# Mutating a minibinder against 3-demethylubiquinone-9 3-methyltransferase

The target is 3-demethylubiquinone-9 3-methyltransferase from Pseudomonadota, or possibly one domain of it: MKLNPYLNFDGNSEEAFTFYAQVLGGKLELMRFADSPEANNFPEEIHRRVMHVSLTSGDMVLMASDTFPGEPYEGVKGCSICLQVGNVPEAERLFSELSAGGQVVMPLQQTFWATRFAVLTDKFGISWLINCEVDSQTG

The starting design is a helical minibinder of 81 residues: SYYMRKYAAELRGMTPEERKKFELWLAFAETIEPVIARLEKEYAAKGGNDARIEMLLMGYRHNAARLLSLLEQMAEKVRAR

Predicted structure:
């Protein structure tokens, strides 16, 4: 059994996933409507939109597609992606890079359950949690 | 088409703008459906074991489902008037 988040963007999923590939690493695979064998059957306004994009990094897989012309888009609500991070320097880098141009809901900080924890919304409107529970017994 | 027959009553109740949008979404759905059928045949011919075809099918099926949902939501809106 596999569990993969599937996101929806309002025409900018290629930009978003290019950014996520830079931040998270991994292999980006992207298919626009223009890239399909049936591209000429679609109006030109959908050709640049992404039919399917995936980012694979280790065990992480993210997926998305773009909305159709005239489809209402309300953003992603009531959902966050949690990154379980193995060290403090990586948590600090991820927080700095993901939050750039977005909103910080909870700054990266120590909590009673985690050495470092943050809540943010990135510049594409996706909510992230960064959770680093690495033991902090060092002085 | 099947969807034009299915929604015949609702189409008569749509404004020109609603009908233009409905027909656009229907055109995408009707274009995507034979793509899915072809990919399903190719997938079966490769023993159901081609990761690229699996990703294409997932993307096209997801998009088709969204389009059909948009058609039904529009029809429900018209019926509720």
């Amino acid at each position: 059994m596999k569990l993969n988040p599937y996101l929806n963007f309002d025409g900018n999923s290629e930009e978003a996933f290019t950014f996520y590939a830079q931040v998270l690493g991994g292999k980006l695979e992207l298919m626009r409507f223009a890239d399909s064998p049936e591209a000429n059957n679609f109006p030109e306004e959908i050709h640049r939109r992404v039919m399917h994009v995936s980012l694979t990094s280790g065990d992480m897989v993210l997926m998305a597609s773009d909305t159709f012309p005239g489809e209402p888009y309300e953003g992603v609500k009531g959902c966050s992606i949690c990154l379980q991070v193995g060290n403090v320097p990586e948590a600090e880098r991820l927080f700095s890079e993901l939050s750039a141009g977005g909103q910080v809901v909870m700054p990266l900080q120590q909590t009673f359950w985690a050495t470092r924890f943050a809540v943010l919304t990135d510049k594409f409107g996706i909510s992230w949690l960064i959770n680093c529970e690495v033991d902090s017994q060092t002085g | 088409s099947y969807y034009m027959r299915k929604y015949a009553a609702e189409l008569r109740g749509m404004t020109p703008e609603e009908r233009k949008k409905f027909e656009l979404w229907l055109a995408f759905a009707e274009t995507i459906e034979p793509v899915i059928a072809r990919l399903e045949k190719e997938y079966a011919a490769k023993g159901g074991n081609d990761a690229r075809i699996e990703m294409l099918l997932m993307g096209y099926r997801h998009n088709a489902a969204r389009l059909l949902s948009l058609l039904e939501q529009m029809a429900e809106k018209v019926r509720a008037r």

The binder meets the site with two helices. Helix 3 lies across the target's strands, near Met31, Met51 and His52, and reaches a loop bearing Phe68. Helix 2 meets that loop as well as the target's stretch from Glu38 to Ile46, which includes Phe42.

All structures and outcomes here are model predictions, not experimental results. Each variant is made from and compared with the current lead, which at first is the starting design.

## M55W

M55W is predicted to be strongly beneficial. On binder helix 3, Met55 touches only the target's His52. Trp55 keeps that contact, spreads over target Glu29, Leu30, Met31 and Val53, and hydrogen-bonds to Ser54. The indole probably suits these strands because it offers both a broad, flat surface and a hydrogen-bond donor. This variant becomes the current lead.

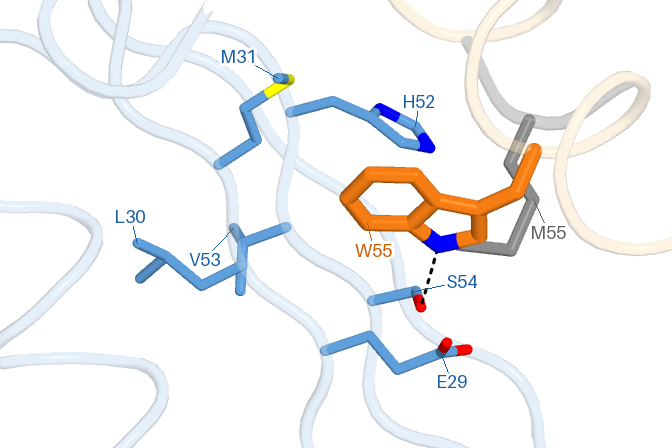
M55W, with the old side chain in gray, the new one in orange, and target Glu29 to Met31 and His52 to Ser54 in blue. Throughout, dashed lines are the polar contacts of just the one model drawn; a bond that most other predictions lack is treated as absent in the text.

## R66Q

The prediction for R66Q is neutral. Arg66, on binder helix 3, hydrogen-bonds to target Asn8, rests against Phe68 and forms a salt bridge with Glu71. Glutamine retains Phe68 and hydrogen-bonds to Glu71, suggesting that the positive charge is dispensable. The lead keeps its arginine.

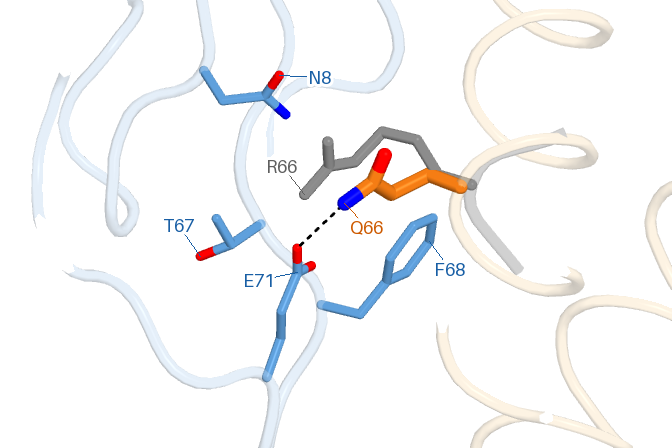
R66Q beside target Asn8, Thr67, Phe68 and Glu71.

## R66T

R66T is also predicted to be neutral. The shorter threonine touches only target Phe68, giving up arginine's polar links to Asn8 and Glu71. Such links may add little overall, because polar groups must shed water to form them. The lead is unchanged.

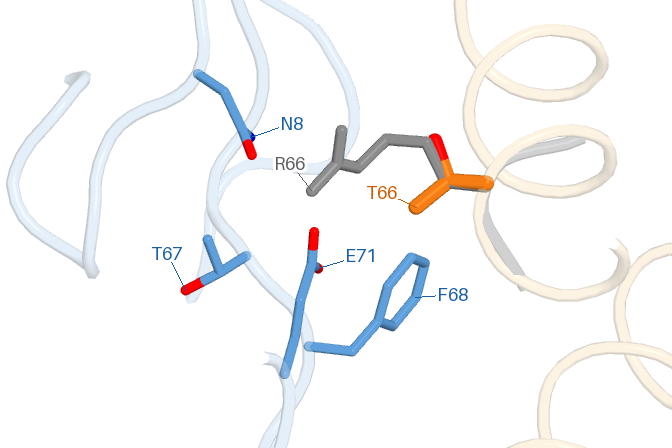
R66T with target Asn8, Thr67, Phe68 and Glu71.

## G59W/R66W

G59W/R66W is predicted to be strongly deleterious and is set aside. In the lead, binder Gly59 only grazes target Tyr6, Met51 and His52, while binder Arg66 reaches Asn8, Phe68 and Glu71. The variant cannot be placed reliably on the target, so there are no new contacts to read. Added bulk may keep helix 3 from seating, but neither tryptophan can be blamed individually.

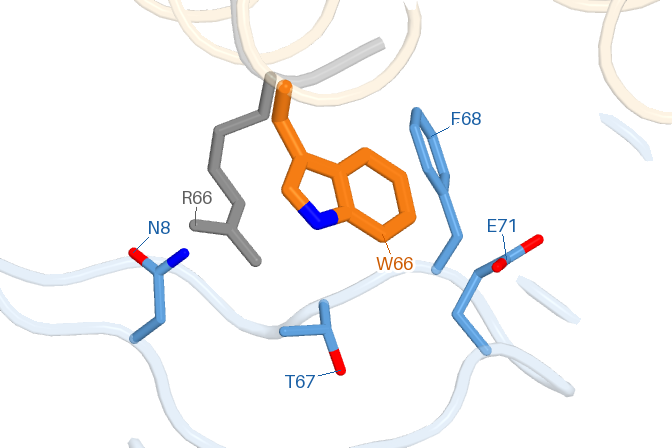
The R66W mutation near target Asn8, Thr67, Phe68 and Glu71.

## I32W

On binder helix 2, I32W is predicted to be deleterious. Isoleucine rests on target Phe42, whereas tryptophan reaches Phe33, Met51 and Phe68 instead. Nearby, binder Phe28 gains target Phe42 but loses Pro43, Phe68 and Pro69. The large ring seems to make its contacts at a neighbor's expense, and the lead retains Ile32.

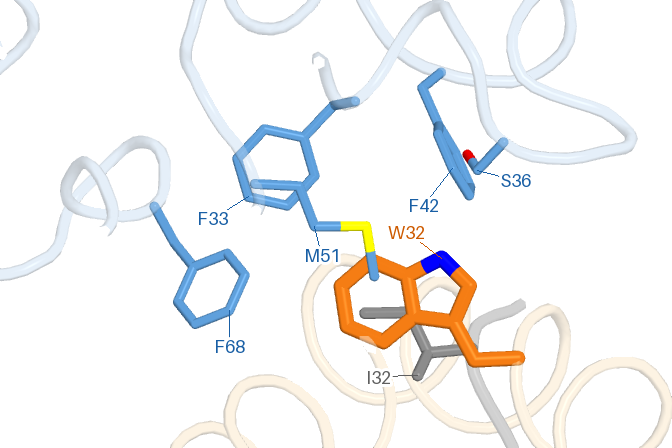
I32W among target Phe33, Ser36, Phe42, Met51 and Phe68.

## L56S/L67T

A deleterious effect is predicted for L56S/L67T. On binder helix 3, Leu56 lies against target Met31, which serine hardly reaches. Binder position 67 touches target Phe68 as either leucine or threonine. Lost nonpolar packing on Met31 is a plausible cause, though the pair does not isolate it. Both leucines stay.

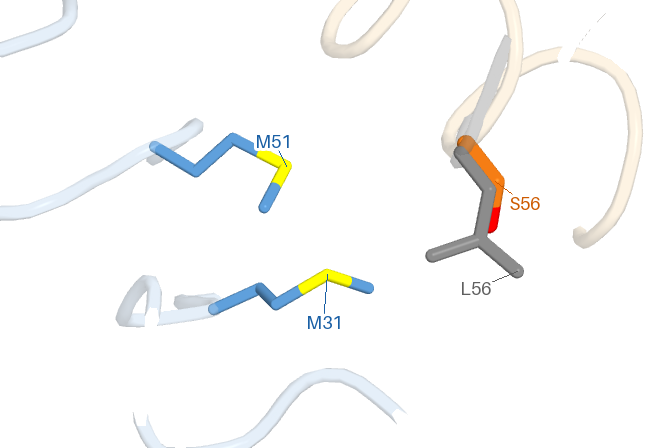
The L56S mutation beside target Met31 and Met51.

## L67F

L67F is predicted to be deleterious and is not kept. Phenylalanine meets target Phe68 just as leucine does, but binder Leu24, Phe28 and Asn63 lose their respective contacts with target Pro43, Pro69 and Phe68. Aromatic rings often pair well, yet here the larger, stiffer side chain may disturb the surrounding fit.

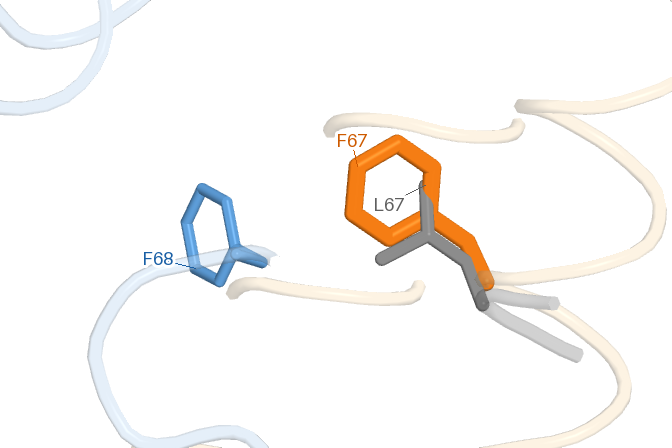
L67F next to target Phe68.

## R19K/R66S

For R19K/R66S, the predicted effect is neutral. Neither arginine nor lysine at position 19 of binder helix 2 makes a lasting target contact. Binder Ser66 drops arginine's links to target Asn8 and Glu71 and only brushes Phe68, again suggesting that this position contributes little. Neither mutation is carried forward.

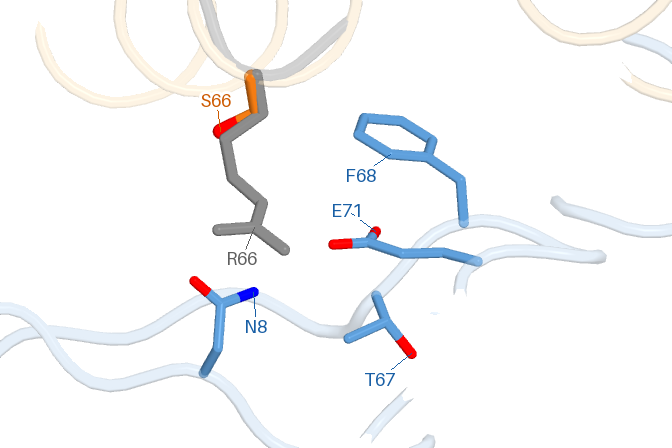
The R66S mutation with target Asn8, Thr67, Phe68 and Glu71.

## T31V/V35I

T31V/V35I is predicted to be beneficial. On binder helix 2, Val31 keeps threonine's contacts with target Asn41 and Phe42 while replacing a hydroxyl with a methyl. Binder Ile35 keeps valine's contact with target Glu38 and also reaches Phe42. A more nonpolar cover for that ring is the likely gain, although the share of each mutation is unknown. Both join M55W in the current lead.

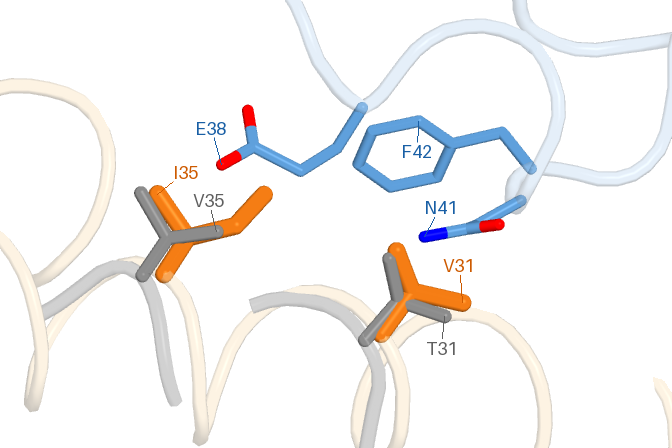
T31V/V35I against target Glu38, Asn41 and Phe42.

## W55M

The reversion W55M is predicted to be deleterious. Methionine holds target Glu29 and His52 but loses Leu30, Met31, Val53 and the hydrogen bond to Ser54. Binder Met58 also slips off target His52. This supports the value of broad coverage of the strands, and Trp55 stays in the lead.

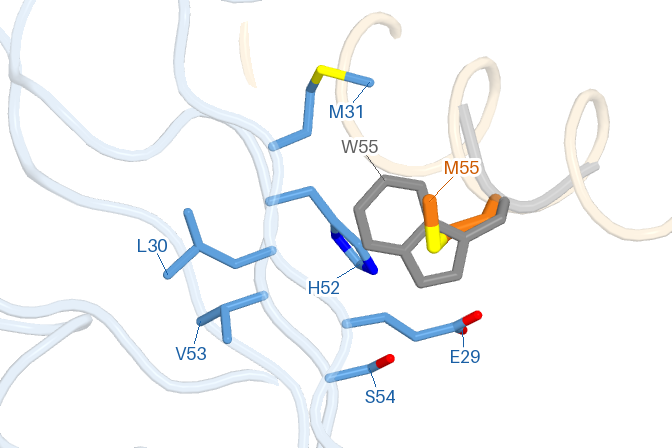
W55M over target Glu29 to Met31 and His52 to Ser54.

## N63Y

The prediction for N63Y is deleterious. Asn63, on binder helix 3, hydrogen-bonds to the backbone of target Met51 and touches Phe68. Tyrosine instead bonds to the backbone of target Asp66 and Phe68 and contacts Phe33, Ser65 and Phe68. Meanwhile, binder Trp25 loses its hydrogen bond to the backbone of target Pro69. The new interactions apparently fail to repay those displaced, so the lead keeps asparagine.

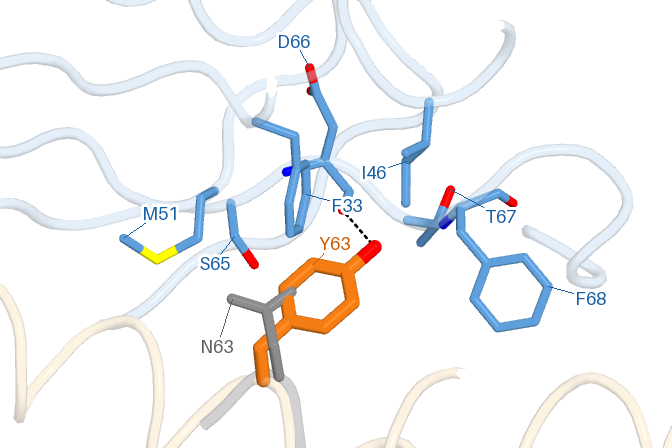
N63Y among target Phe33, Met51, Ser65, Asp66 and Phe68.

## L67A

L67A is predicted to be neutral. Like leucine, alanine touches target Phe68, and binder Leu70 now meets that ring too, perhaps compensating for the lost bulk. Binder position 67 seems to tolerate shrinking better than growing. The lead stays as it is.

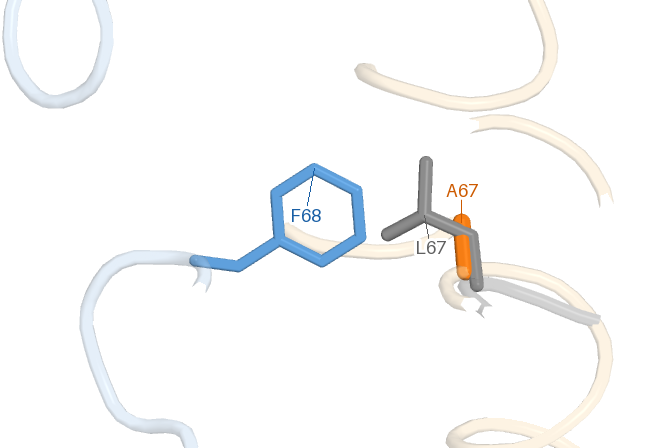
L67A next to target Phe68.

## V31S/L67F

A strongly deleterious outcome is predicted for V31S/L67F. Binder Ser31 keeps valine's contacts with target Asn41 and Phe42 and adds a hydrogen bond to the Asn41 backbone. Binder Phe67 stays on target Phe68, but helix 2 loses contacts with target Pro69 and Gly70. L67F alone costs less in the preceding lead, so a polar group beside Phe42 may add to the penalty. Neither mutation is kept.

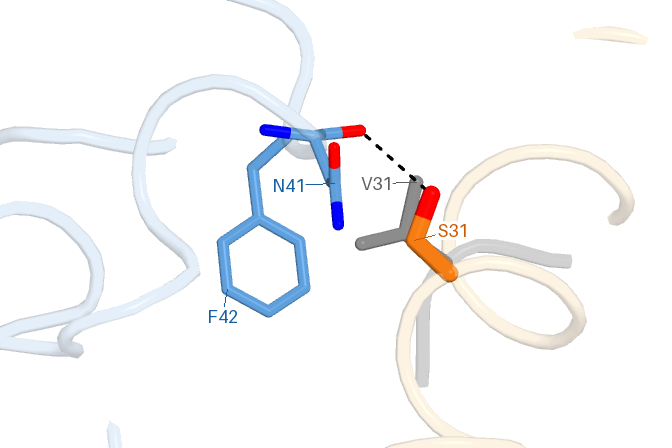
The V31S mutation beside target Asn41 and Phe42.

## F28A

F28A is predicted to be beneficial. On binder helix 2, Phe28 contacts target Pro43, Ile46, Phe68 and Pro69, whereas alanine only skims Phe42, Pro43 and Ile46. One turn away, however, binder Leu24 gains target Glu45, Ile46 and Pro69. Removing the ring may let the helix settle more comfortably, so even a well-connected side chain can be worth trimming. F28A enters the current lead.

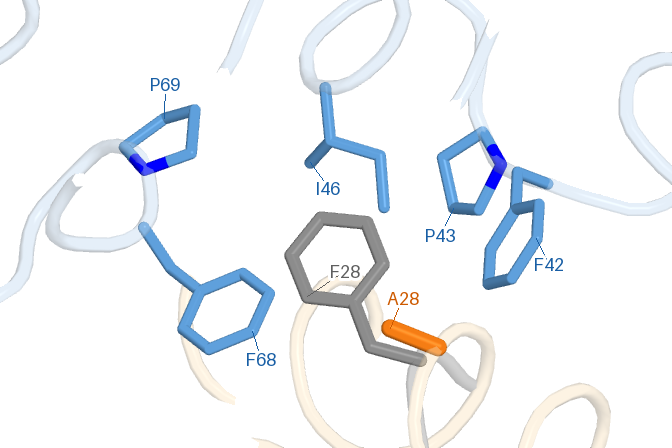
F28A among target Phe42, Pro43, Ile46, Phe68 and Pro69.

## Y60K

On binder helix 3, Y60K is predicted to be deleterious. Both side chains touch target Met51, so the direct contacts do not explain the result. Elsewhere, binder Trp55 loses target Val53 and binder Arg66 changes hydrogen-bond partners. An aromatic ring may simply suit methionine better than a flexible, charged chain does. The tyrosine is retained.

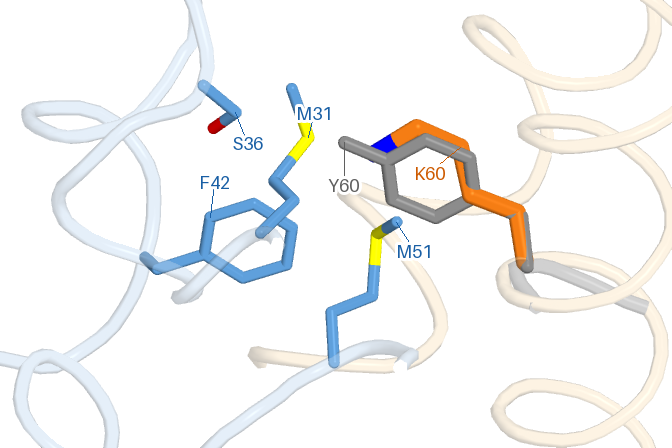
Y60K near target Met31, Ser36, Phe42 and Met51.

## L56Q/L67F

L56Q/L67F is predicted to be strongly deleterious and is dropped. Binder Gln56 all but loses leucine's contact with target Met31. Binder Phe67 keeps target Phe68 and adds Phe33, while helix 2 loses contacts with target Pro43 and Ile46. Poorer packing on Met31 may compound the cost of L67F, although no variant changes binder Leu56 alone.

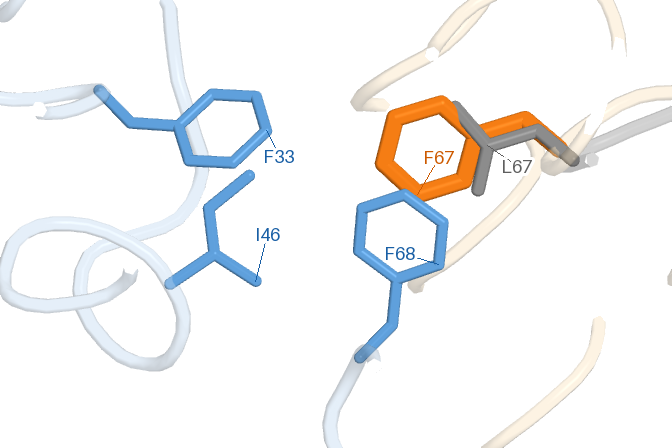
The L67F mutation with target Phe33, Ile46 and Phe68.

## K21Y

The predicted effect of K21Y is neutral. Lys21, on binder helix 2, touches target Gly70, and tyrosine extends this to Pro69. The added contact is perhaps too peripheral to matter, and the lead keeps lysine.

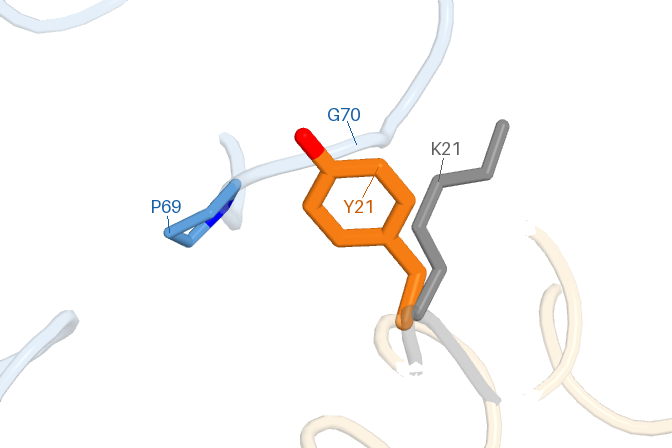
K21Y beside target Pro69 and Gly70.

## I32Y

I32Y is predicted to be strongly deleterious. Tyrosine preserves isoleucine's contact with target Phe42 and adds Phe33 and Phe68, while binder Leu24 loses target Ile46. As with tryptophan, a large ring probably crowds this space, and a hydroxyl among nonpolar groups could cost more still. The lead retains Ile32.

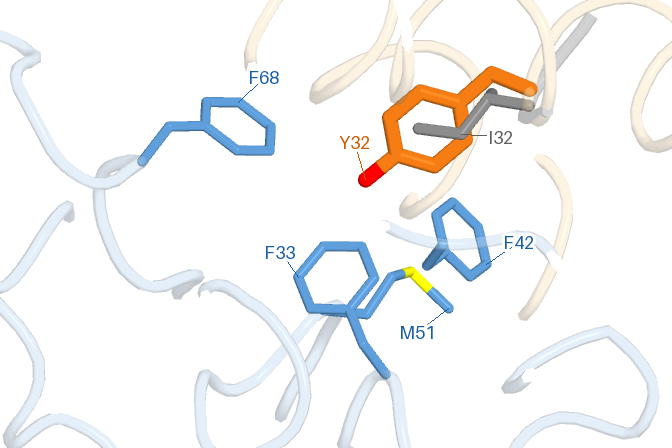
I32Y among target Phe33, Phe42, Met51 and Phe68.

## A27E

A27E is predicted to be neutral and is not adopted. At this position on binder helix 2, alanine and glutamate both touch target Pro43. The carboxylate gains no polar partner and may simply remain in water.

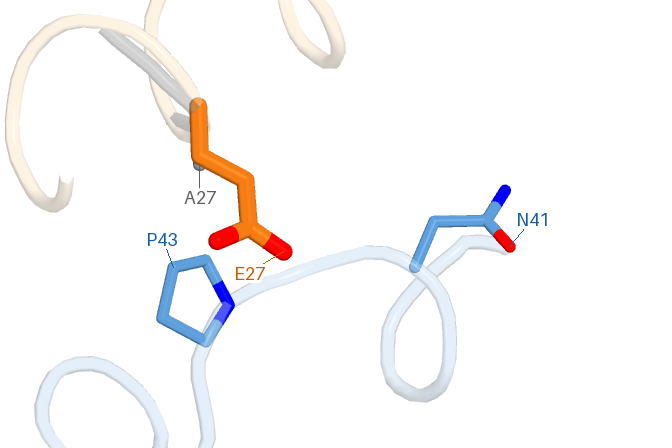
A27E near target Asn41 and Pro43.

## The final design: F28A/T31V/V35I/M55W

The best design combines F28A/T31V/V35I/M55W, a set predicted to be strongly beneficial relative to the start. Its interface is modelled with confidence.

Its sequence is: SYYMRKYAAELRGMTPEERKKFELWLAAAEVIEPIIARLEKEYAAKGGNDARIEWLLMGYRHNAARLLSLLEQMAEKVRAR

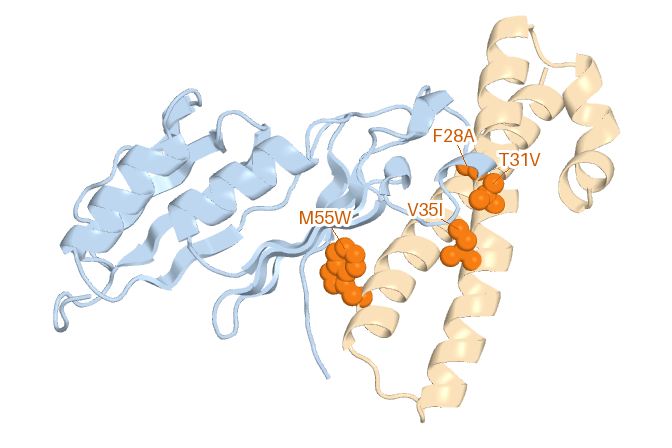
The final complex, with the target in pale blue, the binder in pale orange and the side chains of F28A/T31V/V35I/M55W as orange spheres.

## What this target wants from a binder

Over the target's strands, the predictions most clearly favor tryptophan at binder position 55, covering the patch around Met31 and His52 and bonding to Ser54. Further along helix 3, they favor Tyr60 against target Met51 and a compact Asn63 bonded to that methionine's backbone. A nonpolar Leu56 on target Met31 also seems preferred, though the evidence comes only from paired mutations.

Around the target's Phe42, the predictions favor modest aliphatic side chains on the binder: Ile32, and Val31 and Ile35 as a pair. A small Ala28 does better than phenylalanine, apparently by letting binder Leu24 engage more of the target.

Binder positions 21 and 27 tolerate the substitutions tried, and position 66 accepts smaller polar residues despite arginine's salt bridge. The predictions disfavor large aromatics at binder positions 32, 63 and 67, and the tryptophan pair at 59 and 66. Near the target's Phe42 and Phe68, they favor side chains that leave room for their neighbors over those that merely add contacts.